Substitutions in a minibinder against a Streptomyces NIPSNAP protein

The target was a NIPSNAP domain-containing protein from Streptomyces.

Target sequence: MITEYRRYRCAPDDAPDLEHRFRHLAAPLFAAHGFRVAGAWTPARTGAAGDFLYAVHWSDTQAMAEGWQRFRDDPAWQRGRRHPRYERLRPEITSTAWRPADFLGPAGRR

Starting binder sequence: QAQQQAEEAERNVMSPEELSRLVDELLRSAEQNPRNVLRSPAAKELRKSKEGADMLRSILRNMPKMTPERRRRVRAALRSAQQQQ

A model of the two together, with the target as the first chain:
Amino acid sequence: MITEYRRYRCAPDDAPDLEHRFRHLAAPLFAAHGFRVAGAWTPARTGAAGDFLYAVHWSDTQAMAEGWQRFRDDPAWQRGRRHPRYERLRPEITSTAWRPADFLGPAGRR
Amino acid sequence: QAQQQAEEAERNVMSPEELSRLVDELLRSAEQNPRNVLRSPAAKELRKSKEGADMLRSILRNMPKMTPERRRRVRAALRSAQQQQ
Repeated sequence: MITEYRRYRCAPDDAPDLEHRFRHLAAPLFAAHGFRVAGAWTPARTGAAGDFLYAVHWSDTQAMAEGWQRFRDDPAWQRGRRHPRYERLRPEITSTAWRPADFLGPAGRR
Repeated sequence: QAQQQAEEAERNVMSPEELSRLVDELLRSAEQNPRNVLRSPAAKELRKSKEGADMLRSILRNMPKMTPERRRRVRAALRSAQQQQ
């Protein structure tokens, strides 16, 4: 099992529409595609509009690559992101993937 | 008000809020009557726009792989989105 952390950054003026797209388009499609979304967060500081993080659990790196390929190729995503409210959104996306470490004991048992 | 929403659907422009609501209704129908999903009112409404039709196809493609738990998670996300507007 691996955990992928994805961070989205955009201009503050775009933040309401980016969050709206996540709520109404991305998150439902993540769930439909079986993505195990572990959570989503915004920075703890004030004034952090346009910056959020979410995590996805994958069985391995191949499952991650195939999962994102299916998601990106899904017409529901491709057409949905072209909605007039969303089509200008160009967030910067960074992704890192991590294996469980054993120094807290068995993964997910605490 | 219902009349206005029906007129918007006829113009082939479906708001993201309406899309997510109809998908939630579709999945509710599937939980109750899995064999009737394509004939549900939600499926018929989704087919009226390109956005809805694409979403319907995505859900149907993924539905054989959806466990009851996965369906509940999709519906929870859709309901959360509707409450957030």

All structures and binding outcomes here were predicted by computation, and none was measured in an assay.

Trial 1 made the substitution E51Q in binder helix 4, and the modelled interaction got stronger. The glutamate had rested against target R79 without forming a salt bridge, whereas the glutamine hydrogen-bonded to the backbone of target A76 and G80. An amide can donate hydrogen bonds that a carboxylate cannot, which may explain the gain. This design became the incumbent, the base for further substitutions.

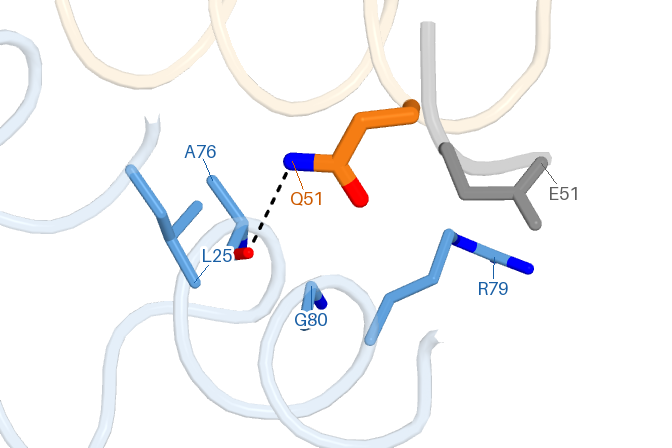
E51Q is shown with the old side chain gray, the new one orange, and target L25, A76, R79 and G80 blue. These views use one predicted model apiece and draw its polar contacts as dashes; the text counts only contacts that most of the models share.

Trial 2 combined the loop substitutions M66F and Q84I, giving a new incumbent expected to be a much stronger binder. The methionine had touched target G34, while the phenylalanine covered both H33 and G34. Binder position 84 lost its backbone hydrogen bond to target R23 and had no lasting partner. The broader aromatic packing was a plausible cause, but neither substitution was tested alone.

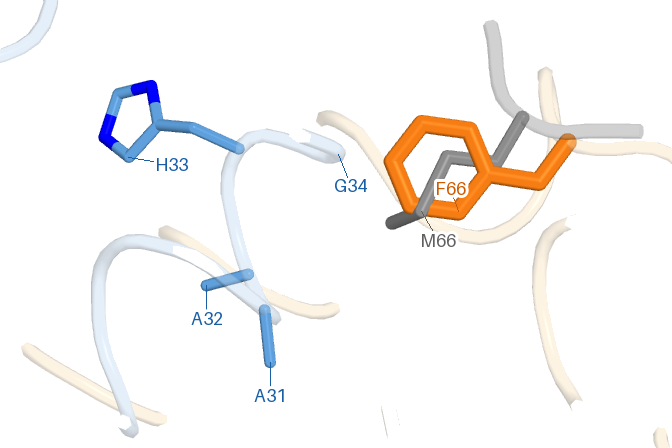
M66F is shown beside target A31, A32, H33 and G34.

Trial 3 placed Q51V and D54V in helix 4, and the modelled interaction was essentially unchanged, so the incumbent stayed. Binder Q51 had already lost its steady contacts, and valine there only grazed the target. V54 gave up the salt bridge to target R79 but still lay against P75 and A76, suggesting that the charge pair was dispensable in this setting.

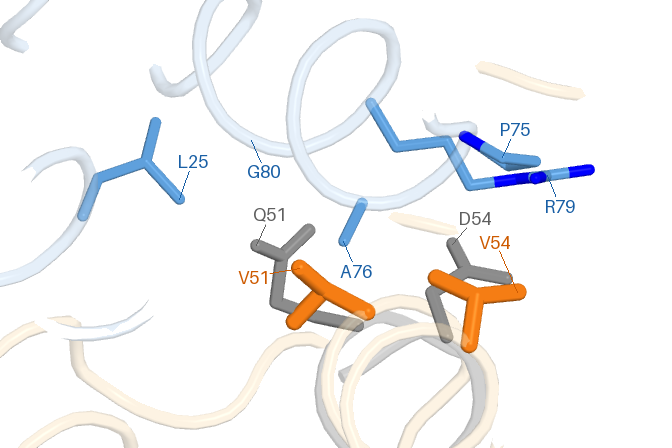
D54V and Q51V are shown near target P75, A76, R79 and G80.

Trial 4 paired D54L with R70S in helix 5, and the modelled interaction got weaker. Leucine contacted target P75, A76 and R79 but could not keep the salt bridge. Binder R70 had hydrogen-bonded to the backbone of target G34 and leaned on R36, both of which the short serine scarcely reached. Since the salt bridge had seemed dispensable, the lost arginine or the leucine's bulk was the likelier cost.

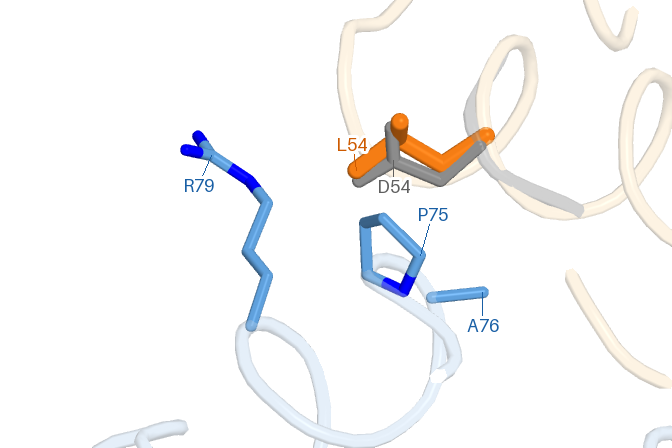
D54L is shown with target P75, A76 and R79.

Trial 5 introduced M55V and R57A in helix 4, and the variant was expected to be a much weaker binder. The methionine had reached target P28 and L29, while the shorter valine met A76 instead. Alanine removed a positive charge near target R79, which in principle should relieve repulsion. Lost reach at position 55 may therefore have mattered, though the two effects were not separated.

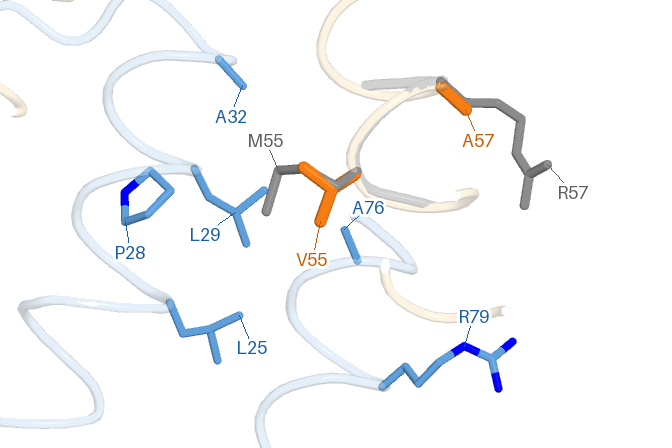
M55V and R57A are shown near target P28, L29, A76 and R79.

Trial 6 made P16A, M55F, S58Y and N62P, and the modelled interaction got much weaker. The variant could not be placed reliably on the target. In the incumbent, P16 in helix 2 had nestled against target H20, H83 and Y86, while S58 and N62 in helix 4 had hydrogen-bonded to target D74 and the A32 backbone, respectively. Losing these contacts, enlarging position 55 or bending the helix with proline could each have contributed.

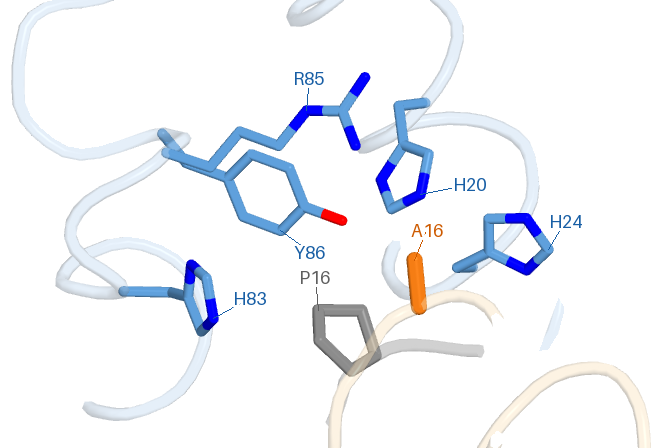
P16A is shown near target H20, H83 and Y86, with the variant laid onto the earlier design's pose.

Trial 7 tested Q51V with Q82A in helix 5, producing what was expected to be a much weaker binder. Neither glutamine had held a firm contact. V51 skimmed target A76, R79 and G80, A82 lost a faint touch on target R23, and packing elsewhere even increased. The contacts did not explain the drop.

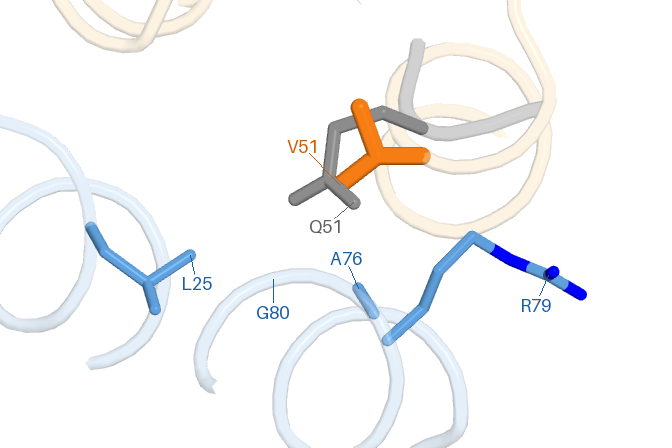
Q51V is shown beside target L25, A76, R79 and G80.

In trial 8, V23I in helix 2 and R70D together made the modelled interaction much weaker. Isoleucine met target P28 as valine had. The aspartate kept none of the arginine's contacts with target G34 and R36, although its charge complemented R36, and binder F66 and M55 also lost packing. As with R70S, this suggested that length and hydrogen-bond donation mattered more here than charge matching.

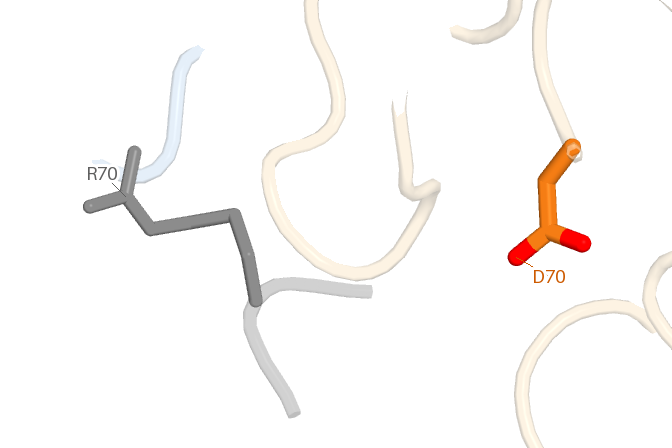
R70D is shown with the old binder laid onto the new pose and no target residue close enough to draw.

Trial 9 combined P16M, E17A, S58P and N62V, and the result was expected to be a much weaker binder. No dependable bound arrangement emerged. The last three substitutions removed side chains that had hydrogen-bonded to target H20, D74 and A32, and proline may have distorted helix 4, but no single cause could be assigned.

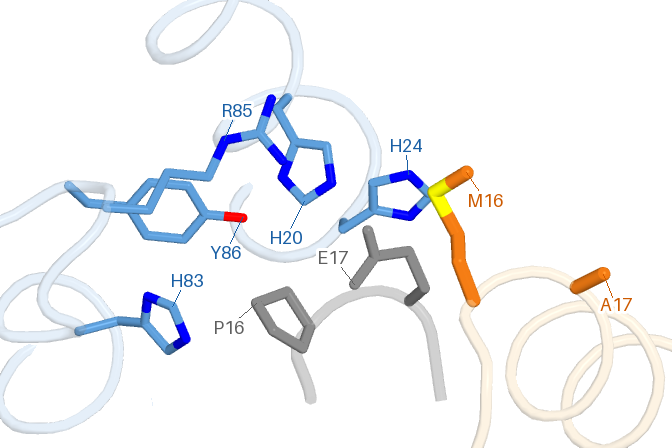
P16M and E17A are shown near target H20, H24, H83 and Y86, with the variant laid onto the earlier design's pose.

With E17F, S20A, N62H and M63A in trial 10, the modelled interaction got much weaker. The binder's placement was too uncertain to read new contacts. Binder E17 and S20 in helix 2 had hydrogen-bonded to target H20 and H24, which phenylalanine and alanine side chains cannot do. That loss may have hurt, as may the changes at binder positions 62 and 63, beside target A32 and A31.

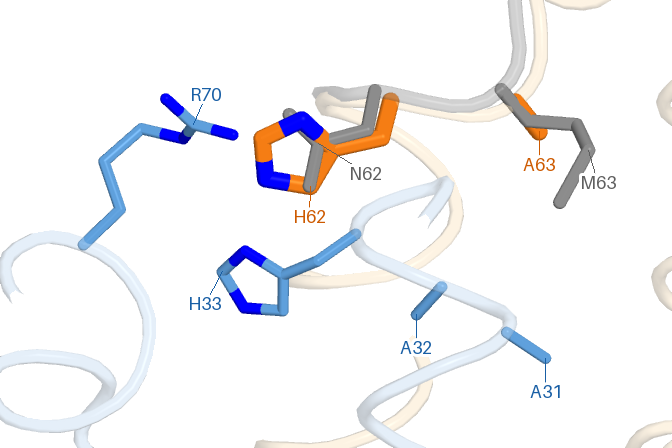
N62H and M63A are shown near target A31, A32 and H33.

Trial 11 made P16E, L27N, D54T and Q82V, yielding a design expected to be a much weaker binder. It had no well-defined position on the target. Binder L27 and Q82 had been marginal to the interface, so suspicion fell more on the charge introduced against target H20, H83 and Y86, or on the threonine facing P75 and A76.

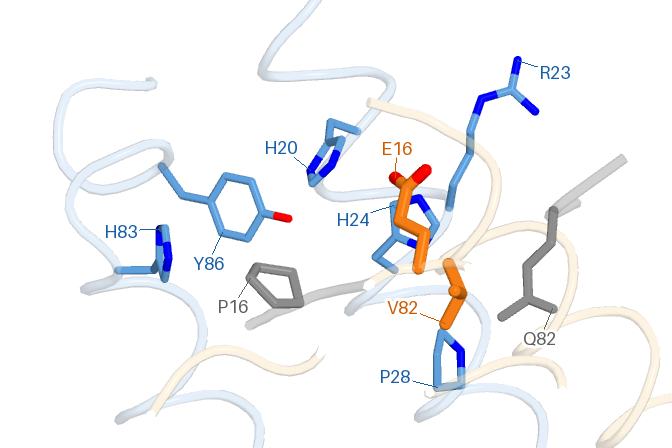
P16E and Q82V are shown near target H20, R23, H83 and Y86, with the variant laid onto the earlier design's pose.

Trial 12 made E17Y, S20N, S58T and N62L, and the modelled interaction got stronger. The binder shifted, with Y17 lying against target H24 and no longer bonding to H20, and N20 hydrogen-bonding to the H24 backbone. T58 kept the hydrogen bond to target D74 and added packing, while L62 traded a backbone hydrogen bond for contact with target A32 and H33. The new fit apparently outweighed packing lost elsewhere on target P28 and A32. All four substitutions entered the incumbent, their individual contributions unknown.

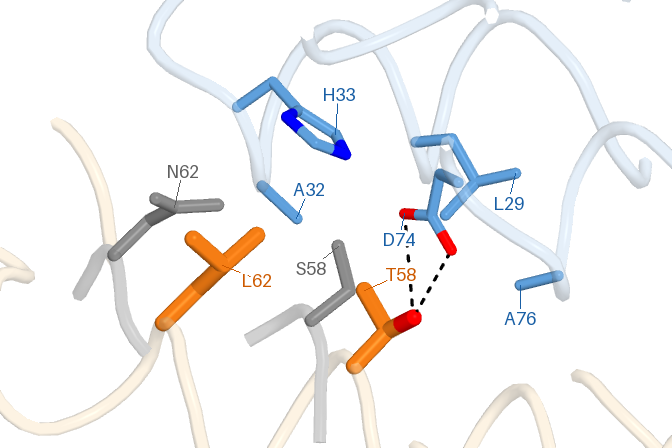
S58T and N62L are shown with target L29, A32, H33, D74 and A76.

Trial 13 tested D54F alone, and the modelled interaction got much weaker. The aspartate had fitted against target P75, A76 and R79 and formed the salt bridge, whereas phenylalanine only brushed A76. The binder moved, and its Y17 and Q51 lost their packing. The ring was probably too bulky for this site.

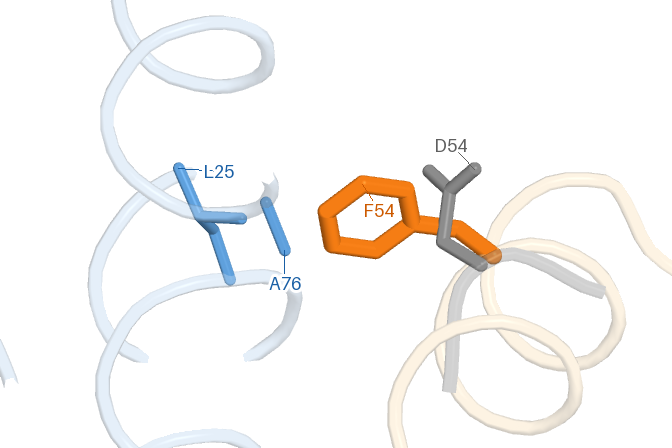
D54F is shown near target L25 and A76, with the old binder laid onto the new pose.

Trial 14 paired D54I with I84N, and the variant was expected to be a much weaker binder. No reliable complex was predicted. In the incumbent, I84 had come to rest on target R23, with a backbone hydrogen bond to H24. Both substitutions thus altered engaged positions, and either could have been responsible.

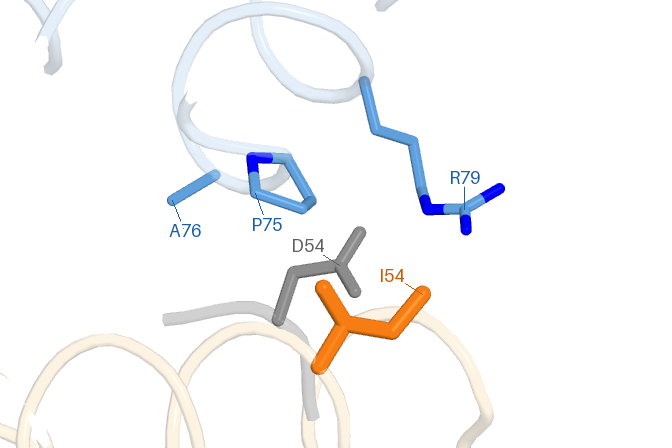
D54I is shown near target P75, A76 and R79, with the variant laid onto the earlier design's pose.

In trial 15, M55W left the modelled interaction about as strong as before, and the incumbent was retained. Tryptophan kept the contacts with target L29 and A76 and added P28, while binder A81 lost its backbone hydrogen bond to target H24. The site seemed to have room for a large hydrophobic side chain, with no net benefit.

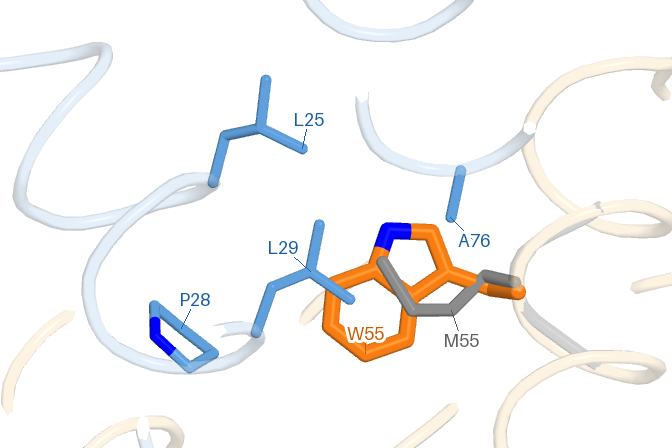
M55W is shown among target L25, P28, L29 and A76.

Trial 16 combined Q51V, L62E, F66Y and Q85H, and the modelled interaction got much weaker. V51 still met target R79, and Y66 added a hydrogen bond to the target A32 backbone. However, E62 lost the leucine's contact with target H33, and the binder's C-terminal loop lost backbone hydrogen bonds to target H20 and H24. A carboxylate against the nonpolar A32 and a loosened tail were both plausible costs.

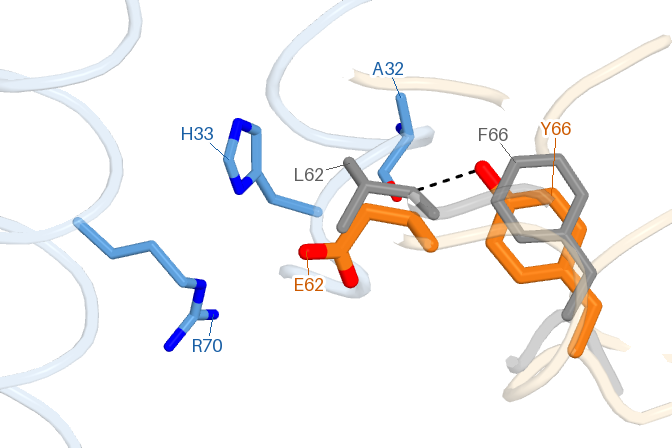
L62E and F66Y are shown beside target A32 and H33.

Trial 17 made S15D, Y17E, D54P and A81Q, and the design was expected to bind about as well as the incumbent, which stayed. Loop position 15 remained at the fringe of target H83, and E17 lay on target H24 as tyrosine had. P54 touched target P75 and R79 without a salt bridge, and Q81 in helix 5 lost contact with H24. New packing elsewhere, including binder V13 on target P84, may have balanced the losses.

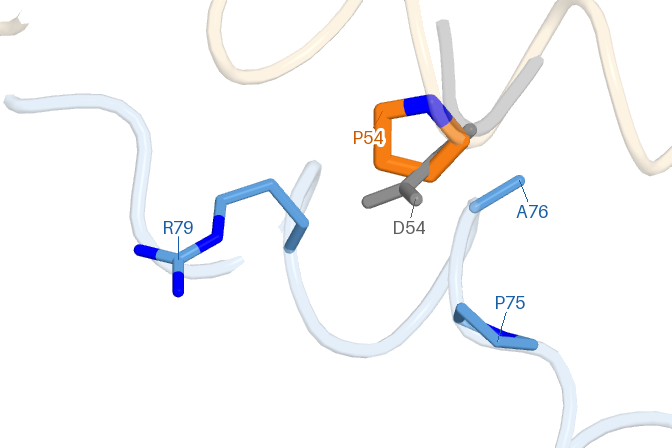
D54P is shown with target P75, A76 and R79.

The best design came from trial 12 and carried E17Y, S20N, E51Q, S58T, N62L, M66F and Q84I. It had a confidently predicted interface and was expected to be a much stronger binder than the starting design.

Final binder sequence: QAQQQAEEAERNVMSPYELNRLVDELLRSAEQNPRNVLRSPAAKELRKSKQGADMLRTILRLMPKFTPERRRRVRAALRSAQQIQ

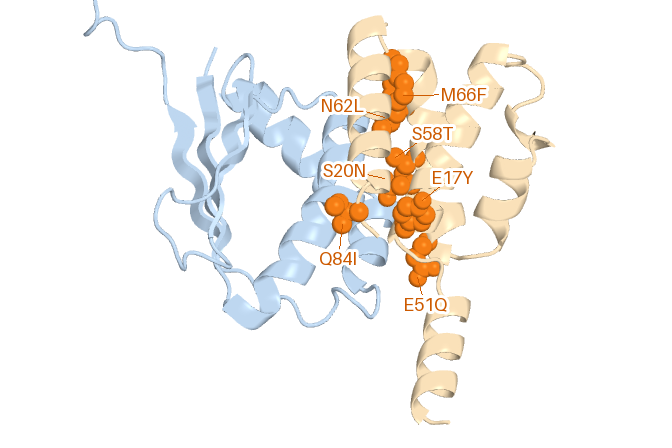
The final complex is shown with the target pale blue, the binder pale orange and the side chains that differ from the start as orange spheres.

Overall, the predictions favored hydrophobic cover of target A32 and H33 by binder L62 and F66, with the long R70 reaching the nearby target backbone. Facing target D74 to R79, they favored glutamine over glutamate at binder position 51, a compact residue such as aspartate at 54, a long or large hydrophobic residue at 55 and a small hydroxyl residue at 58, with binder R61 pairing with D74. Around target H20, H24, H83 and Y86, they favored binder P16 and a hydrogen-bonding side chain at 20, while 17 accepted tyrosine or glutamate. The clearest thing to avoid was a bulky ring at 54. Shortening 55 or 70, replacing P16, and placing proline at 58 or 62 or glutamate at 62 also accompanied weaker predicted binding, but these, like most of the favored choices, were tested only alongside other substitutions.